Design review of a minibinder against Cellvibrio RecX

The binder covered a patch of the regulatory protein RecX from Cellvibrio that had two parts. One was a helix near the N-terminus, polar and charged at its start and more hydrophobic further along. The other was a short loop and the helical residues flanking it, which offered both backbone and side-chain groups for hydrogen bonding.

Target sequence: MEAESPKPSDIRFAAMNFLAMREHSAKELKEKLGRKYSAWPCLLDSVIQALIEQNLQSDERFATAFIAMRQRQGKGSQLIRLELRERGISAELIAACLDESDAEWQSLACDARRKRFGNQVPHDQRERARQMRFLQTRGFASRHIQQVFNAVDTDYC

Starting binder, 94 residues: GDEDLKEEAKSYAKRALEALEKIKPRLKPEIFEEMEKLIKDLLASFDSSSPARKEKIVFLLKGIAGILEYLAGAPKSTDVNGAVEDIIDFVGRN

In silico complex, binder last:
């Protein structure tokens, strides 16, 4: 006996419950819904397309919310770009949503350094290198990290 | 216990109705009225329901409340009528 096909409203209700919790990329939403509905891939794709057309799902809103969240967590633009790509956000949309201006990212990197290591300048080259490696691991670009330590060296950070 | 579940159902129904009022200007009147009636009927049926149905009622009201609250904050371009119709259709089959 063949399993009965789900109705579109079954999949839509499940999808809306995910979206009510937070924004999702289309890729992530499809993966979550696929845990239950992968046997009906055409129906699943049709439902996701309808949610996009209804503006219930938006990759742009997901990307905007995701970037803001990761910035608050002290993560750098290089890591955020990789994470957005993994979540299925197109390169064009990433470029549109992720503003990589030096002033903003230098400020965010400076804030992350202060939060982790305090307000004092690094006391020697070993400590400076340690702090730079921390920011690199957080995903900040080398030029923004260098700008932070140029500012620290001149007592501007 | 049943008293805890009933308080959850009442809380979610209240949240759902409050969210529905916020969406009302964006909804067709017949869709608003059908959604409102559905929420009230789910809650009203709680006491006479089996234990399994009581848990299902709480589950449905929780989902309805969460989705309606999301729709209340959704962009003006969002198809709120379509989304509420989907809720009504799903709940009517469950």

All structures and binding outcomes here were a model's predictions, with nothing measured.

At the start, the binder's third helix laid I67 and Y70 against the target helix, with Y70 also reaching the target's L56 and R61. The binder loop containing P75, S77, T78 and D79 ran past target residues Q54, N55, L56 and R61. From the binder's fourth helix, A83 met the target's L56, while D86, D89, F90 and R93 covered the target from K7 to F13. Each round made changes to the baseline, the best binder up to that point.

Round 1 tried I67->L + D79->S, and computed binding went down sharply. I67 had rested against the target's F13, M16 and N17, while D79 had held the target's Q54 through hydrogen bonds, including a link between the backbones. The model could not place the variant reliably, so neither change could be singled out.

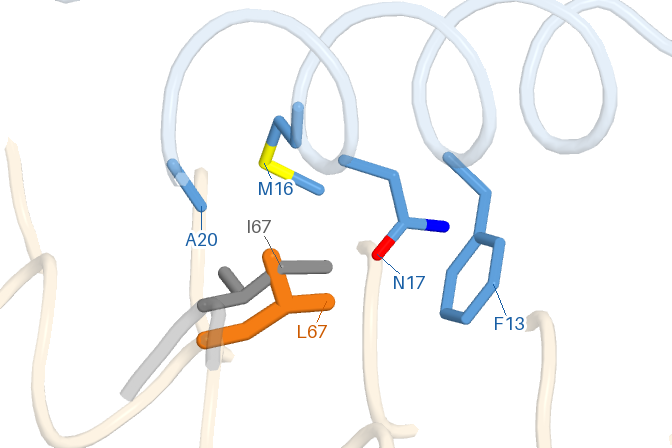
I67->L beside target residues F13, M16, N17 and A20, with the old side chain in gray, the new one in orange and the target's residues in blue. Dashes in these pictures mark polar contacts in a single prediction; the description keeps to bonds found in a majority of the models.

In round 2, T78->Q + G82->A was predicted to destabilize the complex greatly. T78 had hydrogen-bonded to the backbone of the target's N55 and leaned on its L56, and G82 had only grazed its Q54. Both replacements were larger and may have crowded the target loop, but there was no dependable structure to confirm this.

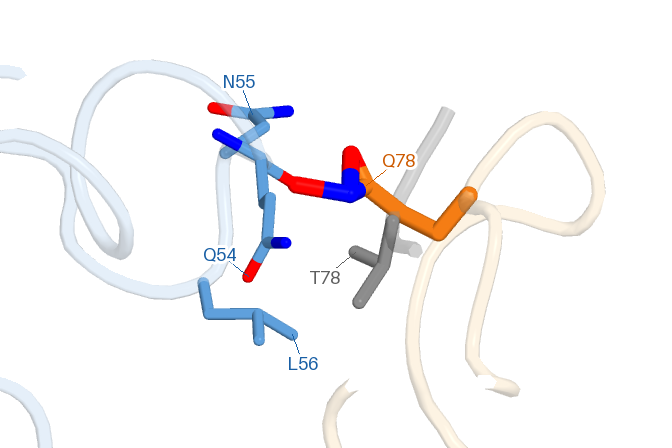
T78->Q with the target's Q54, N55 and L56.

Round 3, R93->K + N94->D, left the design far less likely to bind, by the model. R93 had lain against the target's K7, hydrogen-bonded to its S9 and formed a salt bridge with its D10, which N94 just brushed. The variant's position was uncertain. A new negative charge near the target's D10 could have been repelled, though that effect could not be separated from the loss of arginine.

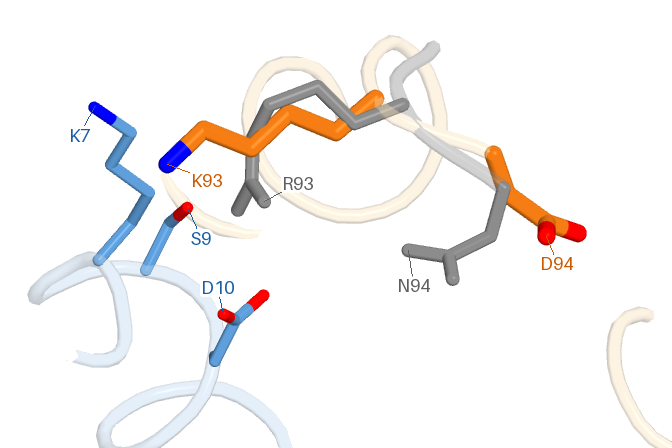
R93->K + N94->D laid onto the earlier design's pose, near the target's K7, S9 and D10.

With A74->L + T78->A in round 4, computed binding went up. A74 had made no lasting contact, whereas the longer leucine reached the target's L56. A78 gave up threonine's hydrogen bond and its contact with that same L56, and simply sat against the target's N55. Hydrophobic contact between the two leucines plausibly outweighed the loss, although neither change was tested alone. Both entered the baseline.

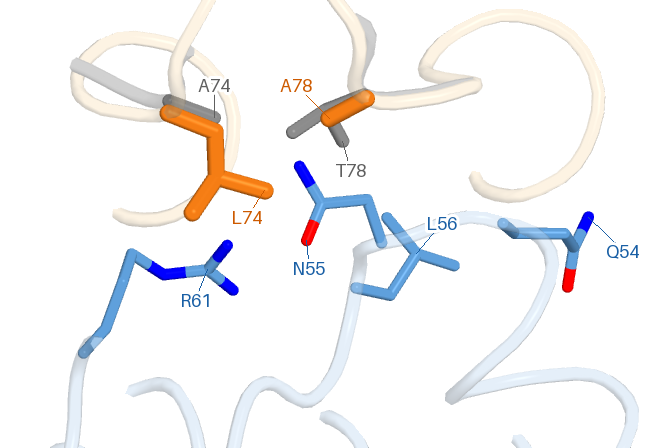
A74->L + T78->A among target residues Q54, N55, L56 and R61.

P75->V, in round 5, was predicted to destabilize the complex severely. The proline had rested on the target's R61, and the valine variant found no reliable placement. Because proline restricts its own backbone, it may also have held the binder loop in a shape that suited the target.

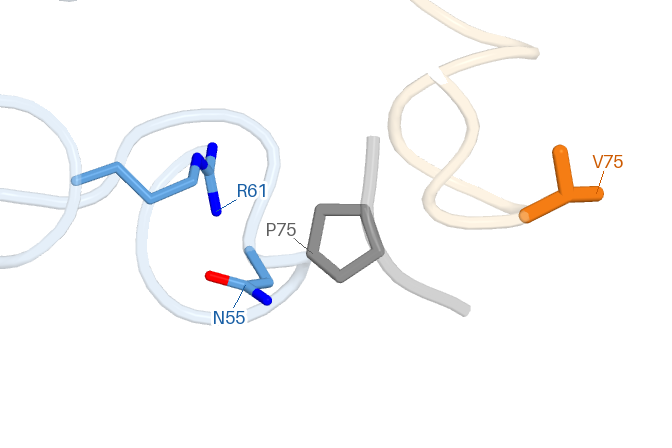
P75->V overlaid on the earlier design's pose, with the target's N55 and R61.

Round 6 introduced F90->R, and computed binding fell steeply. The phenyl ring had covered the target's S9, D10 and F13, and the model could not settle on a complex with arginine. Despite the acidic target residue nearby, a flexible, charged chain seemed a poor substitute for a flat ring.

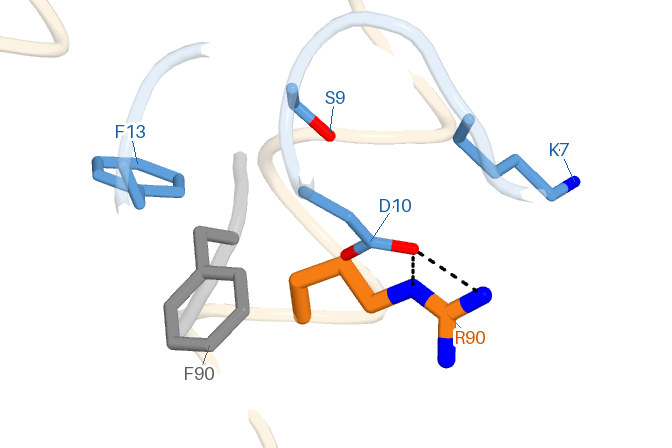
F90->R facing the target's K7, S9, D10 and F13.

In round 7, Y70->M + S77->N made binding much less likely, by the model. Methionine kept tyrosine's contact with the target's L19 and A20 but lost the hydrogen bond to its L56 backbone. N77 did not retain serine's bond to the target's N55.

The binder also shifted. Its I31 met the target's Q54 and its E34 formed a salt bridge with the target's R12, while its L74 and P75 lost their partners and its D79 lost the backbone link. The hydrogen bonds from positions 70 and 77 may have helped keep the binder loop aligned.

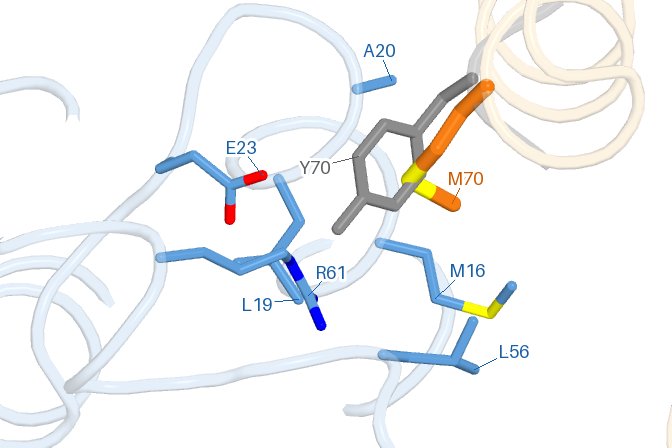
Y70->M with target residues M16, L19, A20, E23, L56 and R61.

Round 8 combined Y70->W + L74->Y, and computed binding dropped a long way. Tryptophan spread over the target's M16, L19, A20 and L56, while Y74 took over the bond to that L56 backbone and added one to the target's R61. Elsewhere, the binder's I87 and D89 gained contacts, but its P75 left the target's R61, its A83 left the target's L56, and its D79 lost a hydrogen bond to the target's Q54. The bulkier pair apparently made its new contacts at the expense of the surrounding fit.

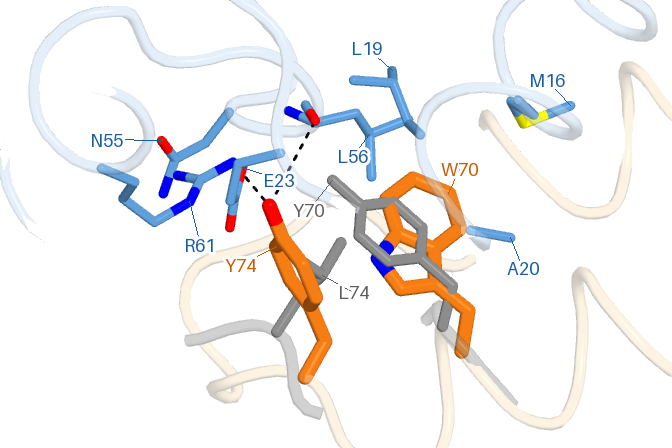
Y70->W + L74->Y beside the target's M16, L19, A20, L56 and R61.

The change in round 9, D79->E, was predicted to be strongly destabilizing. Aspartate had fitted against the target's Q54 and hydrogen-bonded to it, whereas glutamate yielded no trustworthy arrangement. The charge was the same and the side chain only one methylene longer, which suggested that reach and geometry mattered here.

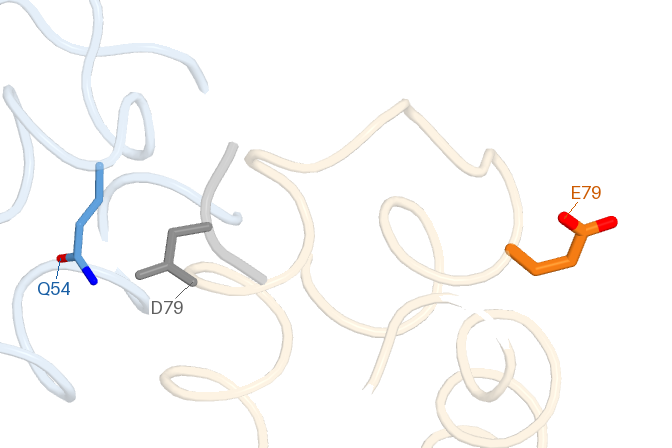
D79->E placed on the earlier design's pose, next to the target's Q54.

Round 10 tested F90->L + R93->H, and the design became far less likely to bind, by the model. The pair removed both the ring on the target's F13 and the arginine paired with its D10, and no clear complex emerged. Leucine lacks an aromatic face, and histidine is short and mostly uncharged, so either could have contributed.

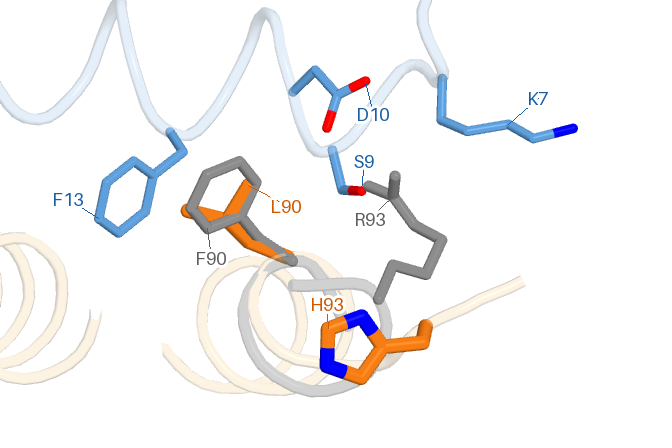
F90->L + R93->H laid onto the earlier design's pose, with the target's K7, S9, D10 and F13.

F90->T followed in round 11 and sent computed binding far down. The model again gave no reliable placement. A small, branched, polar residue probably could not cover the target's S9, D10 and F13 as phenylalanine had, and threonine is also less comfortable in a helix.

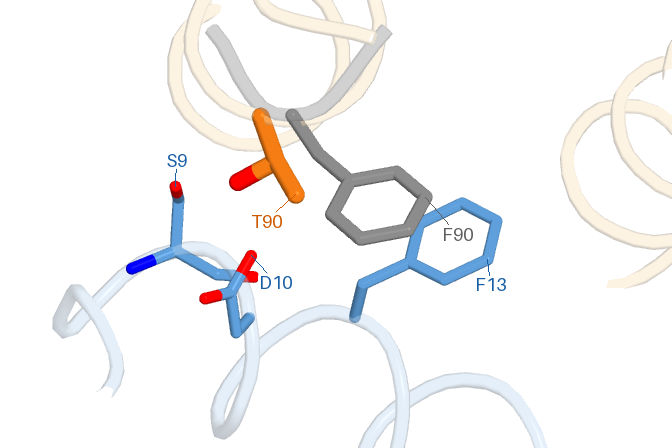
F90->T overlaid on the earlier design's pose, by the target's S9, D10 and F13.

In round 12, L74->T + F90->Y was predicted to destabilize the complex heavily. Threonine put a shorter, more polar group where leucine had touched the target's L56, and tyrosine added a hydroxyl to the ring lying on the target's S9, D10 and F13. With no dependable structure, this round alone could not show which change was responsible.

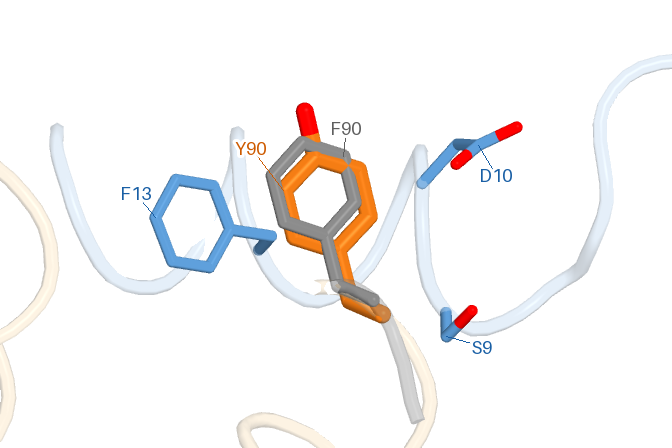
F90->Y placed on the earlier design's pose, with target residues S9, D10 and F13.

Round 13 paired E8->Q + F90->Y and was predicted to stabilize the complex. Position 8, in the binder's first helix, had no steady contact before or after, and Y90 covered the target's S9, D10 and F13 just as phenylalanine had. The contacts therefore did not explain the gain. Tyrosine was evidently acceptable here, which pointed to L74->T as the likelier problem in round 12. Both Q8 and Y90 were carried forward.

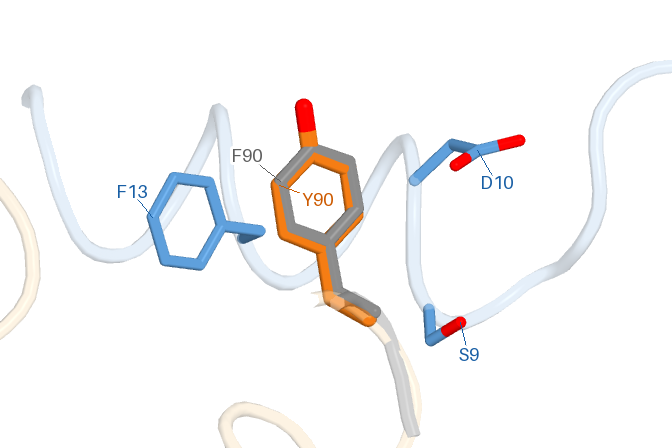
F90->Y against the target's S9, D10 and F13.

After R93->M in round 14, computed binding went down greatly. Methionine still lay along the target's K7 but could make neither the hydrogen bond to its S9 nor the salt bridge to its D10. The binder's D89 also lost its bond to the target's S9, and its A78 came away from the target's N55. A long side chain without a charged, hydrogen-bonding tip appeared insufficient.

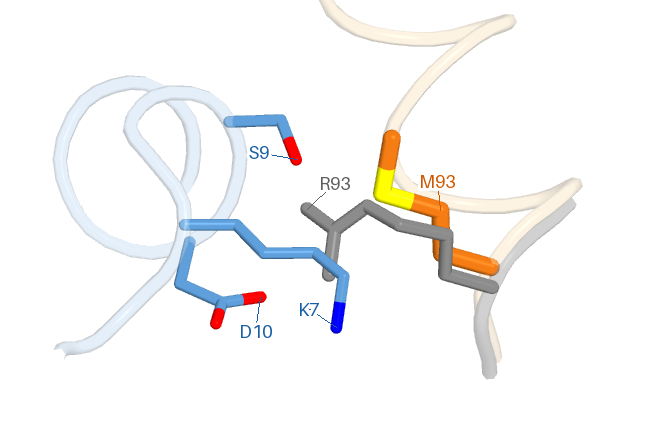
R93->M near target residues K7, S9 and D10.

Round 15 made the change G66->P, which the model judged much less likely to bind. Both residues only skimmed the target's A20, but the binder's D79 lost a hydrogen bond to the target's Q54 and its Y90 lost contact with the target's S9. Proline cannot donate a helical hydrogen bond, so distortion of the third helix may have spread across the interface.

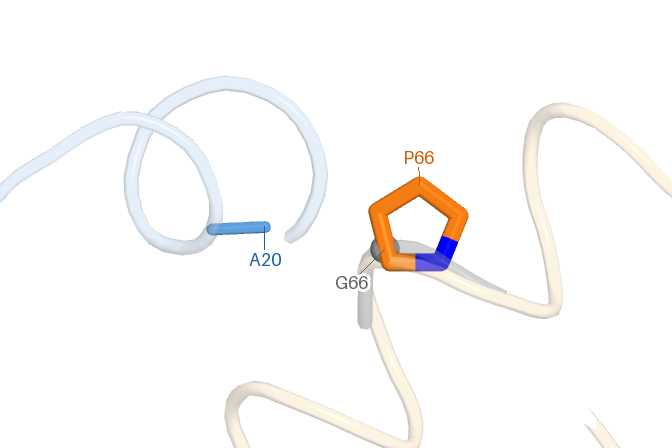
G66->P opposite the target's A20.

D89->E, in round 16, left computed binding about level. Glutamate stayed in contact with the target's S9 without the hydrogen bond that aspartate had made, suggesting that this bond contributed little. The baseline kept D89.

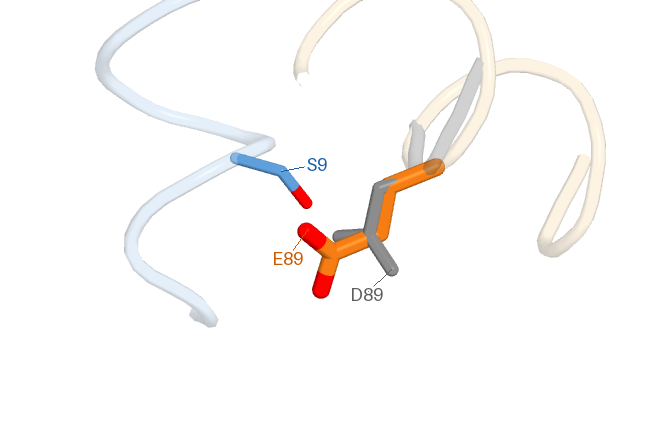
D89->E beside the target's S9.

In round 17, I67->Q made the design more likely to bind, by the model. Isoleucine had simply rested on the target's F13, M16 and N17. Glutamine still lay against the first two and added hydrogen bonds to the target's N17 and F13 backbone, while the binder's Y70 gained contact with the target's M16. Its methylenes and terminal amide seemed to match a surface that was partly hydrophobic and partly polar. Q67 joined the baseline.

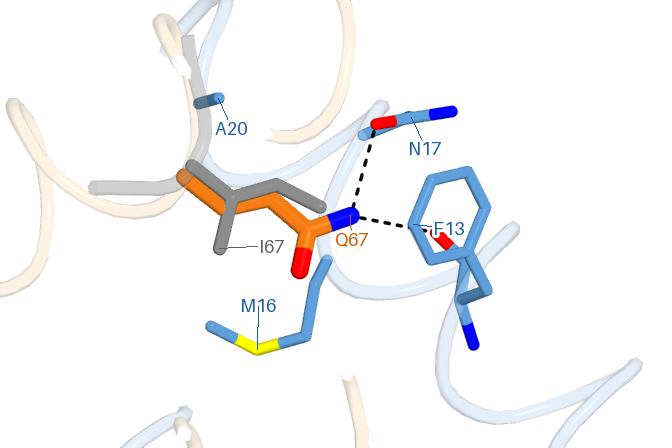
I67->Q with the target's F13, M16, N17 and A20.

Round 18 tried A78->S + R93->K, and the predicted stability of the complex was essentially unchanged. Serine kept alanine's contact with the target's N55 and added hydrogen bonds to its backbone and side chain. Lysine only grazed the target's K7 and S9, losing arginine's hydrogen bond and its salt bridge to the target's D10. A gain may have offset a loss, or both effects may have been small, which would implicate N94->D in round 3. Neither change was kept.

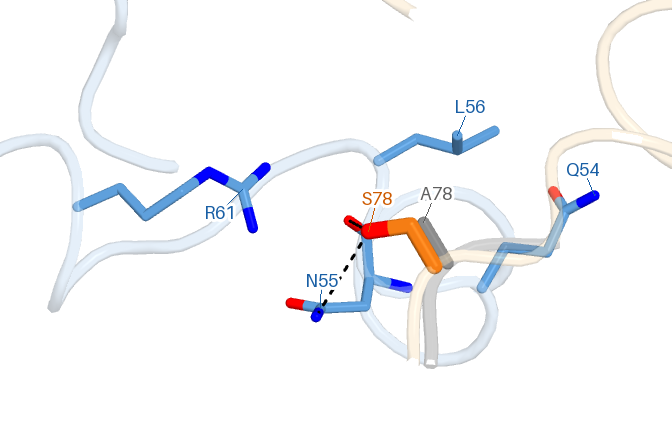
A78->S alongside target residues Q54, N55, L56 and R61.

The best design was the one from round 17, carrying E8->Q + I67->Q + A74->L + T78->A + F90->Y. By the model, it was far more likely to bind than the starting binder, and its interface was predicted with confidence.

Final sequence: GDEDLKEQAKSYAKRALEALEKIKPRLKPEIFEEMEKLIKDLLASFDSSSPARKEKIVFLLKGIAGQLEYLAGLPKSADVNGAVEDIIDYVGRN

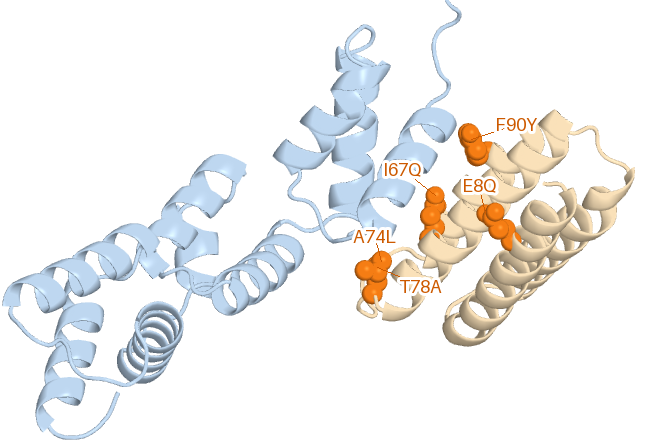
The whole final complex, with the target in pale blue, the binder in pale orange and the side chains that differ from the start as orange spheres.

Along the target helix, the predictions favored side chains that combined packing with polar contacts. Glutamine at binder position 67, against the target's F13, M16 and N17, was the only gain traced to a single change. Position 90 called for an aromatic ring over the target's S9, D10 and F13, and position 93 did best with arginine, although lysine was tolerated alongside S78. Position 89 accepted either acidic residue. The binder's F59 on the target's F13, its A83 on the target's L56 and its D86 salt bridge to the target's R12 were also part of the final interface, but were never varied.

Around the target loop, the predictions favored tyrosine at binder position 70, which spanned both parts of the site and in the final design hydrogen-bonded to the target's E23, R61 and L56 backbone. They also favored leucine at 74 against the target's L56, proline at 75 against its R61, serine at 77 and a small residue at 78 beside its N55, and aspartate at 79 on its Q54. The preferences at 70, 74, 77 and 78 came only from paired changes and were less certain.

The changes to avoid, by the model, were replacing the binder's P75, lengthening D79, removing the ring at 90, putting an uncharged residue at 93, enlarging 70 and 74 together, and placing proline at 66 in the third helix. New contacts did not raise computed binding when they came at the cost of the binder's existing hold on the target's Q54, L56 and R61.